# Substitutions in a minibinder against 6-carboxy-5,6,7,8-tetrahydropterin synthase

Our target is bacterial 6-carboxy-5,6,7,8-tetrahydropterin synthase.

Here is its sequence: MFEIEVELSFSSAHYLRGYKGKCESLHGHNWRVKATVSGKELNKEGLLLDFKELKERLRNVLEELDHKNLNEISYFKKVNPTSENIAKFIFDKLKREIIKGKLKKITVWESDNSSASYYEE

And here is the 92-residue minibinder we start from: QTYDLDDPKEREEFIAYQIRRLEKLKKLVKGNPKLRRKYDREAKNFFRLLETIDKHLHKKSKKAKKYVKRLLKDMEKLVDNLEKVIKKYLKQ

The predicted pose of the binder on its target:
């Protein structure tokens, strides 16, 4: 089984409804996002999936979040824009764009030392 | 509109307003790679300012409050300048 990973970032603001403390008010992050694709088969050039292609598709998904207040995005009106729910949102959107291999995991870093992941087996 | 930046609720409304200005400018630069690159650079700086503001919001000292107010004004000026550049380009 082969895996490839790419990492991009986006910037946005959010707040968490019903949470006490710092995250209760609108604040910003520069989020790091890692996407992991897995598969058993390589193409003629020995690639599972081109890094450039995977980055482009991930970038298109992140464009929906970038430079925005996440709480104003329709999806996040229903659920708090936690790192966990952001990871799931990105996973679900990117999954539809993957035509080779399988999207395995999305990891989102809220800070240098705190991350959340969503994955499907 | 004039915001009382010492009032926590008005400060949050001010930040939200500046983010909405960035969202509108993002739409204006769509399809123009040169303007989009300038927009992206300044938007990154905007969110760096917001992160710094967030780190100091819990502090109650006069120094911290004065610093936060200065950063909020820098944030508005950043968006004002970016807006001027974009609108000037689009009039040509």
């Amino acid at each position: 089984m082969f895996e490839i990973e790419v990492e991009l970032s986006f910037s946005s603001a959010h707040y968490l409804r019903g949470y006490k403390g710092k995250c209760e008010s609108l604040h910003g992050h520069n989020w790091r996002v890692k996407a992991t694709v897995s598969g058993k088969e390589l193409n003629k050039e020995g690639l599972l999936l081109d890094f450039k292609e995977l980055k482009e598709r991930l970038r298109n998904v992140l464009e929906e979040l970038d430079h925005k207040n996440l709480n104003e995005i329709s999806y996040f009106k229903k659920v708090n824009p936690t790192s966990e729910n952001i990871a799931k949102f990105i996973f679900d959107k990117l999954k539809r764009e993957i035509i080779k291999g399988k999207l395995k995991k999305i990891t989102v870093w809220e800070s240098d030392n705190s991350s959340a992941s969503y994955y499907e087996e | 509109q004039t915001y009382d930046l010492d009032d926590p609720k008005e400060r949050e409304e001010f930040i939200a307003y500046q983010i909405r200005r960035l969202e509108k400018l993002k739409k204006l630069v769509k399809g123009n790679p040169k303007l989009r690159r300038k927009y992206d650079r300044e938007a990154k700086n905007f969110f760096r300012l917001l992160e710094t503001i967030d780190k100091h919001l819990h502090k109650k000292s006069k120094k911290a409050k004065k610093y936060v107010k200065r950063l909020l004004k820098d944030m508005e000026k950043l968006v004002d300048n970016l807006e001027k550049v974009i609108k000037k380009y689009l009039k040509q």

Every structure here comes from a model, and every effect on binding is predicted from those structures rather than measured.

## Leu50 to Glu

Our first mutant changes Leu50 to Glu in the binder's second helix, where the leucine rests against the target's His27 and Gly28. Grafting this substitution onto the starting design, our incumbent, greatly loosens its predicted grip.

The model can no longer place the binder with confidence. A likely reason is that we are pushing a charged group, which prefers water, into a spot suited to hydrocarbon.

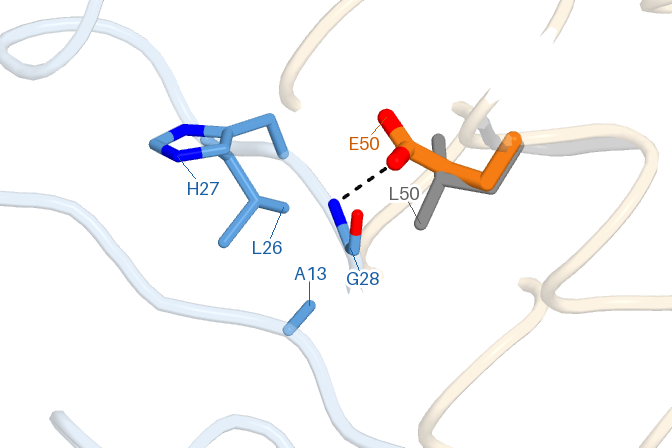
Leu50 to Glu, with the old side chain in gray, the new one in orange, and the target's Ala13, Leu26, His27 and Gly28 in blue. Here and below, any dashes link polar atoms that lie close in one sampled model; a bond that most other predictions lack is treated as absent in the text.

## Leu57 to Met

Now take Leu57 to Met, in a binder loop where the leucine has no lasting contact with the target. When this substitution is introduced into the incumbent, predicted binding improves, so we carry Met57 forward.

Methionine finds no steady partner either, and the binder's Phe47 loses its contact with the target's Ala13. The contacts don't explain this gain.

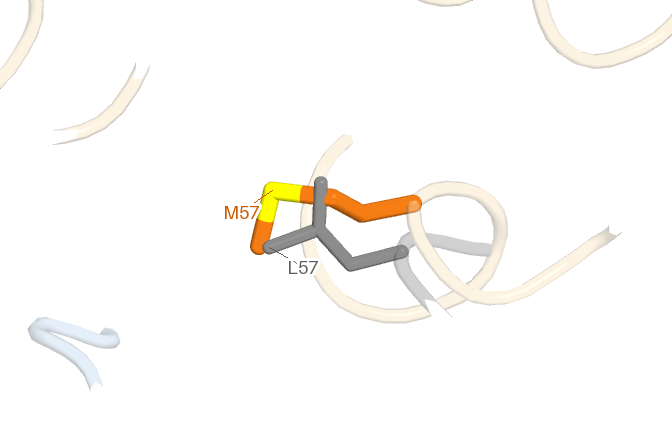
Leu57 to Met, with no target residue near enough to draw.

## Phe47 to Leu

In the second helix, the binder's Phe47 lies against the target's Ser11, Ser12 and His67. What the Phe47 to Leu mutant does to predicted binding, relative to the incumbent, is reduce it sharply.

No reliable bound arrangement emerges. Leucine is hydrophobic too, so the site probably needs something more, such as the reach and flat face of a ring.

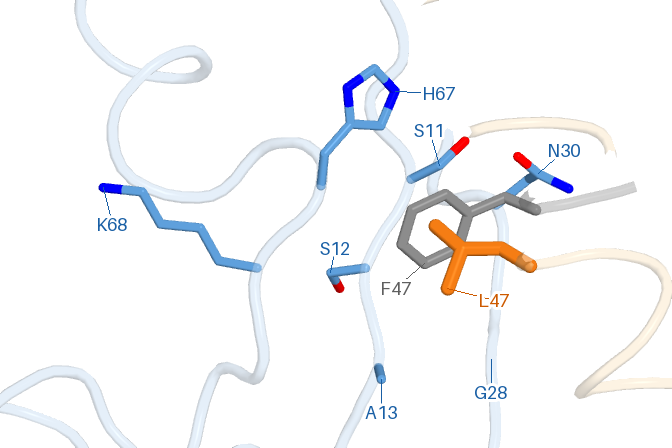
Phe47 to Leu, among target residues including Ser11, Ser12, Ala13 and His67.

## Leu50 to Arg

Let's go back to the binder's Leu50, which in the incumbent sits against the target's Gly28. The modeling suggests that Leu50 to Arg loosens binding severely.

Again the binder has no convincing placement. Both charges fail here, so I suspect the trouble lies in burying a charge of either sign, perhaps made worse by arginine's length.

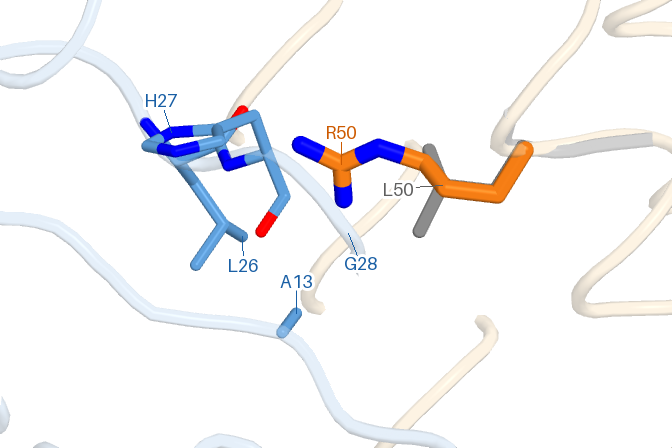
Leu50 to Arg, laid onto the incumbent's pose beside the target's Ala13, Leu26, His27 and Gly28.

## Leu50 to Val

Leu50 to Val puts a smaller hydrophobic side chain at that same contact with the target's Gly28. Grafting it onto the incumbent weakens the computed grip by a wide margin.

Valine does touch the target's His27 and Gly28, and the binder's Phe47 regains target Ala13, but the binder's Asp54 loses its hydrogen bond to the Gly28 backbone. So shape seems to matter as well as polarity: a shorter, beta-branched residue may seat the helix differently.

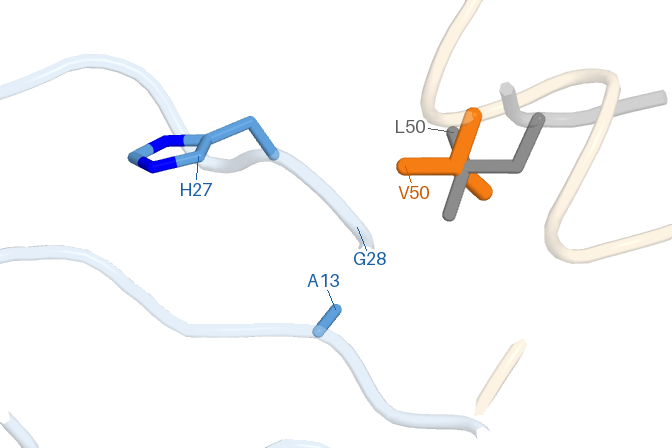
Leu50 to Val, with the target's Ala13, His27 and Gly28.

## Ala43 to Tyr

Earlier in the second helix, the binder's Ala43 presses its methyl group against the target's His67. When Ala43 to Tyr is introduced into the incumbent, predicted binding is much weaker.

The model finds no trustworthy way to dock this mutant. Presumably the helix runs too close to the target to leave room for a ring.

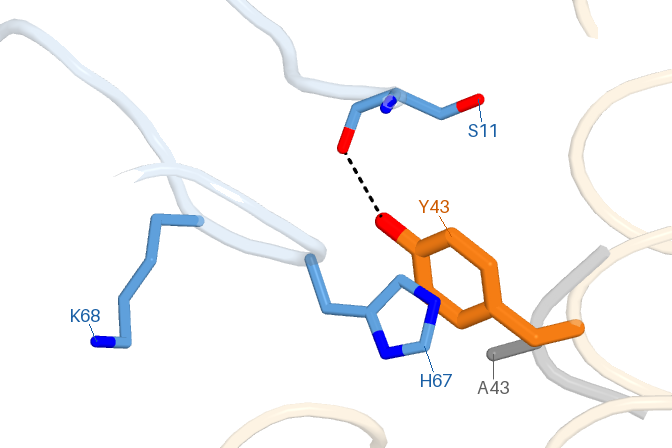
Ala43 to Tyr, near the target's Ser11, His67 and Lys68.

## Glu12 to Asp

Over in the first helix, the binder's Glu12 touches the target's Ser25 and hydrogen-bonds to the backbone of its Leu26. What Glu12 to Asp does to predicted binding is improve it, and our incumbent now carries both Asp12 and Met57.

Aspartate keeps those interactions and also nestles against Leu26. It offers the same charge on a side chain one carbon shorter, which may allow a closer fit to this target loop, with less flexibility to give up on binding.

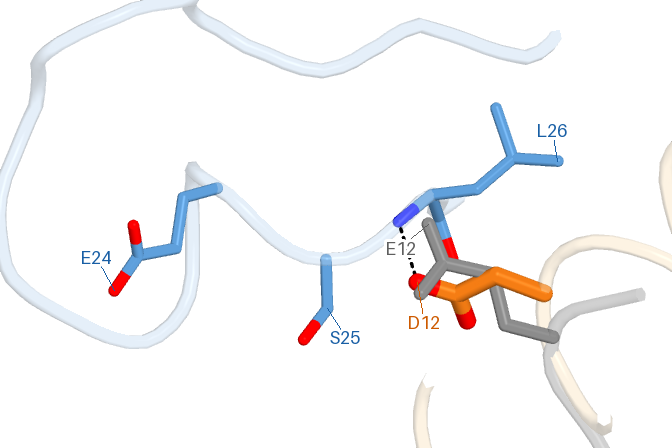
Glu12 to Asp, beside the target's Glu24, Ser25 and Leu26.

## Asp54 to Thr

The binder's Asp54, in the second helix, leans on the target's His27 and hydrogen-bonds to the backbone of its Gly28. The modeled complex suggests that Asp54 to Thr hardly changes binding, so the incumbent stays.

Threonine makes the same contacts, although the binder's Lys26 loses a hydrogen bond to the backbone of target Glu63. Apparently a neutral polar group can do this job about as well as a charged one.

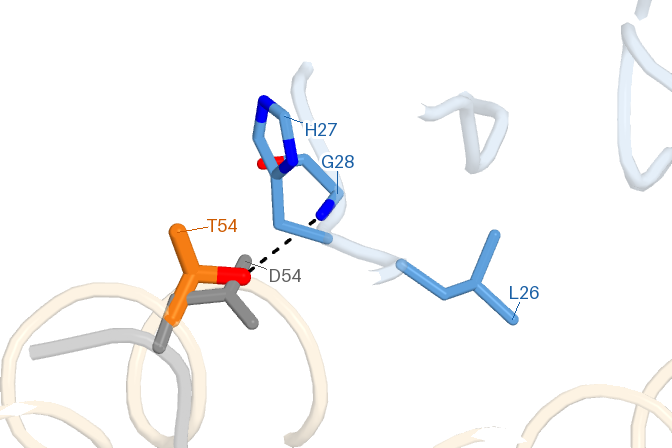
Asp54 to Thr, with the target's Leu26, His27 and Gly28.

## Ala16 to Leu

Ala16, in the binder's first helix, only grazes the target's Leu26, Asn69 and Glu72. Grafting Ala16 to Leu onto the incumbent greatly loosens its expected grip.

Leucine does settle against Leu26 and Asn69, and the binder's Glu51 gains a hydrogen bond to the backbone of target Asn30. But the binder's Asp12 comes away from target Ser25. The added bulk may act as a wedge, making contacts of its own while disturbing the fit nearby.

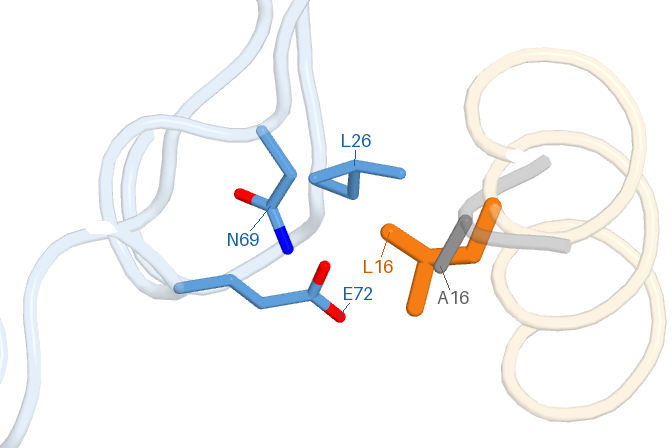
Ala16 to Leu, facing the target's Leu26, Asn69 and Glu72.

## Gln18 to Asn

Gln18 to Asn shortens a side chain in the binder's first helix that has no regular partner on the target. When it is introduced into the incumbent, predicted binding is essentially unchanged, and we keep glutamine.

Asparagine doesn't engage the target either, which is probably why the length matters so little.

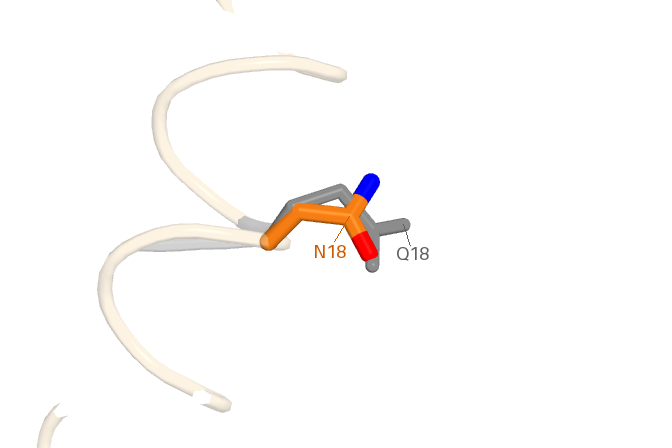
Gln18 to Asn, with no target residue within drawing range.

## Thr2 to Asn

Thr2 sits in a loop at the binder's amino terminus, without any persistent target contact. What Thr2 to Asn does to computed binding is essentially nothing, so the incumbent stands.

The asparagine picks up no contact. We seem to have traded one small polar residue for another outside the interface.

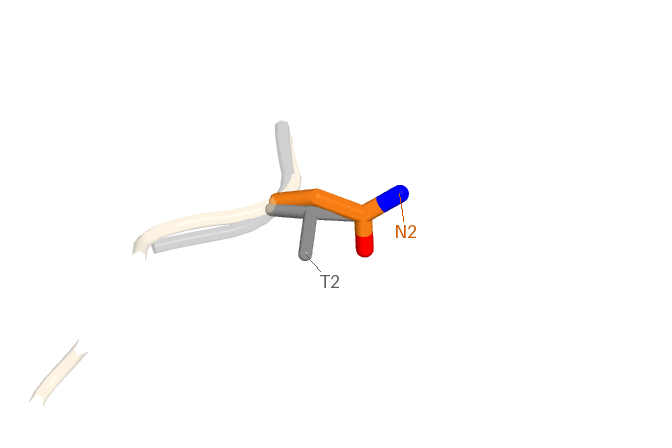
Thr2 to Asn, with no target residue close enough to show.

## Tyr17 to Lys

Next is Tyr17 to Lys, replacing a ring in the binder's first helix that has no stable hold on the target. The modeled complex suggests that binding stays about level with the incumbent's, and we keep tyrosine.

Lysine also stays unengaged, which likely explains how so large a chemical change is tolerated.

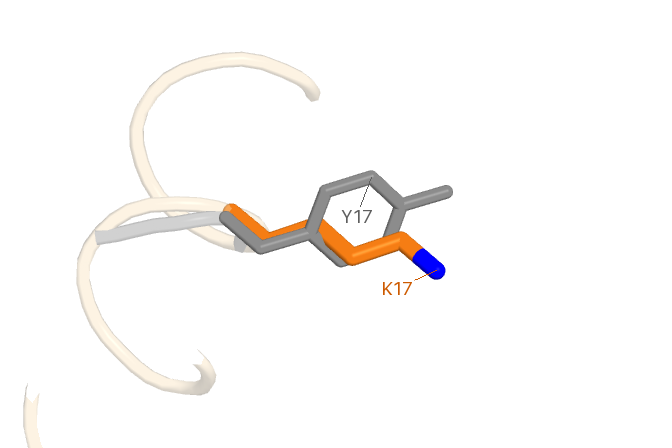
Tyr17 to Lys, with no target residue near enough to appear.

## Lys44 to Asp

Lys44 to Asp reverses a charge in the binder's second helix, where the lysine makes no consistent target contact. Grafting it onto the incumbent leaves the predicted grip about the same, and we don't carry it forward.

Yet the contacts do shift. Asp44 hydrogen-bonds to the target's His67, the binder's Phe47 picks up target Ala13, and its Glu51 hydrogen-bonds to the backbone of target Asn30. Meanwhile the binder's Tyr39 gives up its packing and hydrogen bond with His67, and its Lys26 stops resting on target Glu63. Gains and losses plausibly cancel.

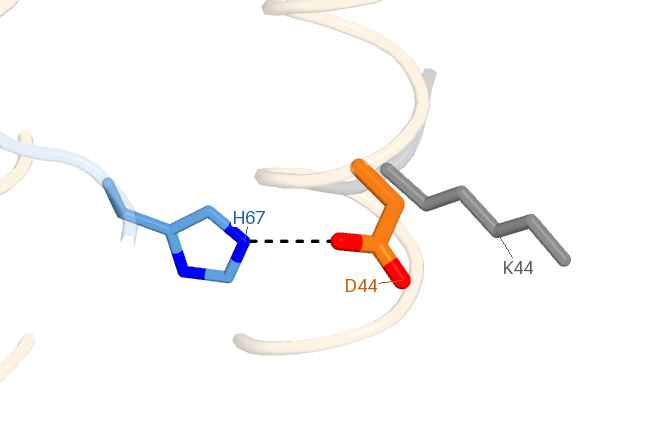
Lys44 to Asp, next to the target's His67.

## Ala43 to Gly

Ala43 to Gly removes the binder methyl group that meets the target's His67. When this is introduced into the incumbent, modeled binding is greatly weakened.

Glycine scarcely reaches His67, and the binder's Tyr39 loses its hydrogen bond to that residue. The target's Asp66 gains a salt bridge with binder Arg36 but also comes near the like charge of binder Asp40, while binder Phe47 regains target Ala13. Remember that tyrosine fails here too. Alanine seems to be the size that fits, and glycine may also destabilize the helix.

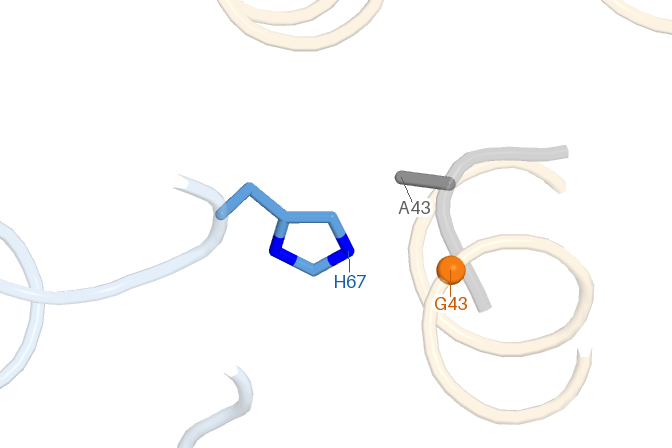
Ala43 to Gly, opposite the target's His67.

## Arg20 to Ile

In the first helix, the binder's Arg20 forms a salt bridge with the target's Glu72. What Arg20 to Ile does to predicted binding, relative to the incumbent, is cut it drastically.

The model settles on no dependable complex. Isoleucine offers a carboxylate neither a charge nor a hydrogen bond, so we have probably removed an anchor.

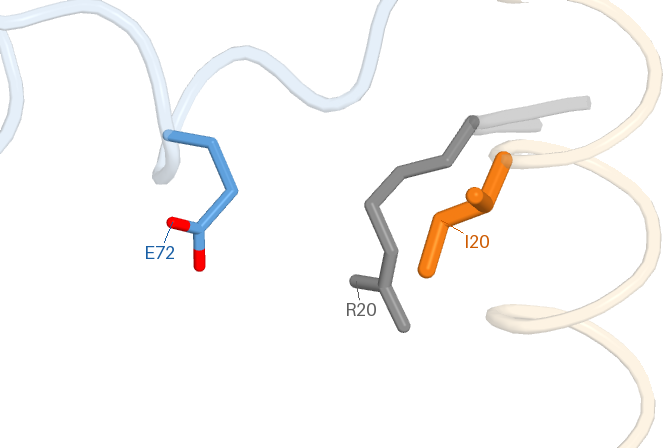
Arg20 to Ile, with the target's Glu72.

## Phe47 to Gln

Phe47 to Gln puts an amide in place of the binder ring that covers the target's Ser11, Ser12 and His67. The modeling suggests that this mutant binds far more loosely than the incumbent.

Its position on the target becomes uncertain. With polar and aliphatic replacements both failing, the aromatic ring looks like the feature that counts.

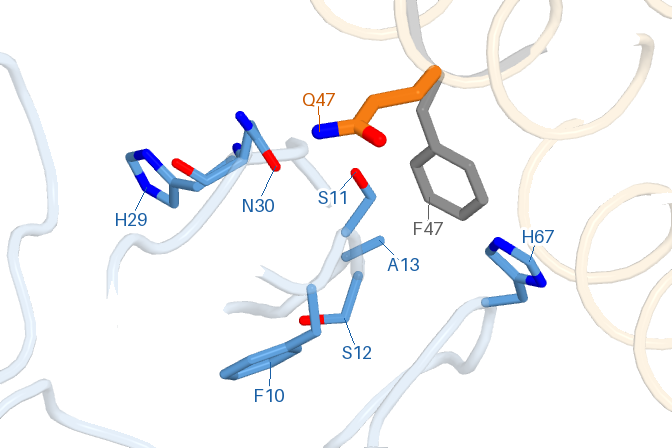
Phe47 to Gln, laid onto the incumbent's pose among target residues including Ser11, Ser12, Ala13 and His67.

## Arg20 to His

Arg20 to His takes us back to the binder's salt bridge with the target's Glu72. Grafting it onto the incumbent loosens the predicted grip, though less than isoleucine does.

Histidine makes a hydrogen bond to Glu72 in place of the salt bridge. Being shorter and mostly neutral, it likely preserves only part of what arginine provides.

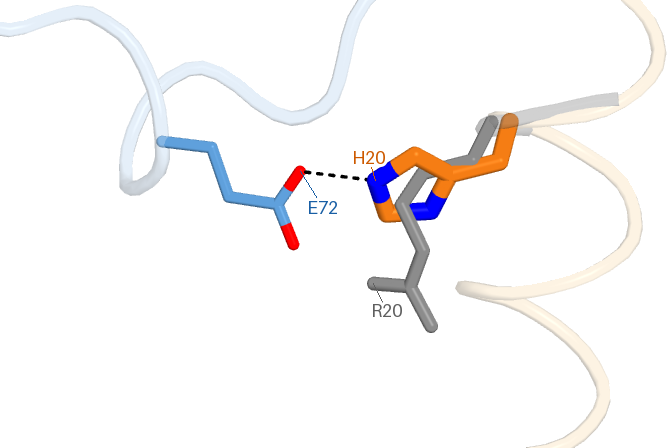
Arg20 to His, beside the target's Glu72.

## Asp54 to Pro

Asp54 to Pro replaces the binder residue that touches the target's His27 and hydrogen-bonds to its Gly28 backbone. When it is introduced into the incumbent, predicted binding is weakened.

Proline keeps the His27 contact but loses the hydrogen bond. The binder's Phe47, Leu50 and Glu51 gain packing against the target's Ala13, His27 and Gly28, respectively, yet that doesn't compensate. Since threonine keeps the bond and is tolerated, its loss is a plausible cause, though proline may also distort the helix.

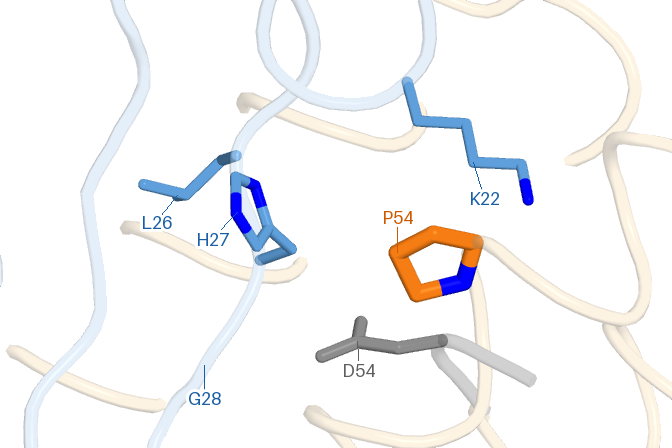
Asp54 to Pro, with the target's Lys22, Leu26, His27 and Gly28.

## What this target wants from a binder

Our best design combines Leu57 to Met with Glu12 to Asp, and it is predicted to bind far better than the starting design, through a confidently modeled interface.

Here is its sequence: QTYDLDDPKERDEFIAYQIRRLEKLKKLVKGNPKLRRKYDREAKNFFRLLETIDKHMHKKSKKAKKYVKRLLKDMEKLVDNLEKVIKKYLKQ

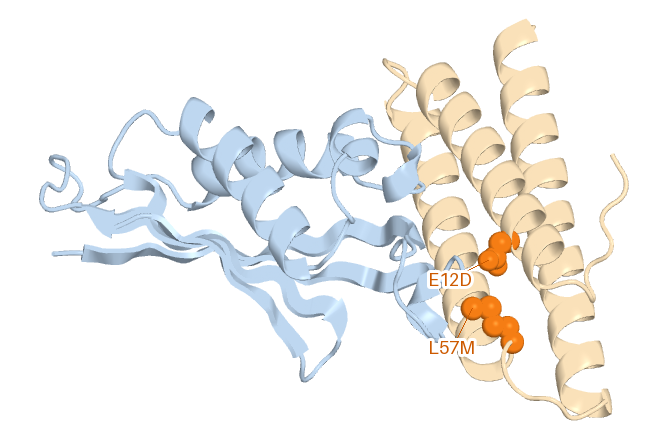
The whole final complex, with the target in pale blue, the binder in pale orange, and the binder's Asp12 and Met57 as orange spheres.

So what do the predictions favor? Along the binder's second helix, they favor closely fitted nonpolar side chains: alanine at 43 against the target's His67, an aromatic ring at 47 across its Ser11, Ser12 and His67, and leucine at 50 on its Gly28.

Around that core, they favor specific polar partners: a short acid at binder position 12 for the target's Leu26 backbone, arginine at 20 for its Glu72, and a hydrogen-bonding residue at 54, aspartate or threonine, for its Gly28 backbone. The binder's Lys26 and Arg36 also pair with target Glu63, and its Tyr39 with target His67, but no mutant tests them directly. Methionine is favored at 57 for no visible reason, while the substitutions at 2, 17, 18 and 44 make little difference.

For predicted binding, the things to avoid in the binder are a charge or a shorter side chain at 50, loss of the ring at 47, added bulk at 16 or 43, glycine at 43, proline at 54, and loss of the positive charge at 20.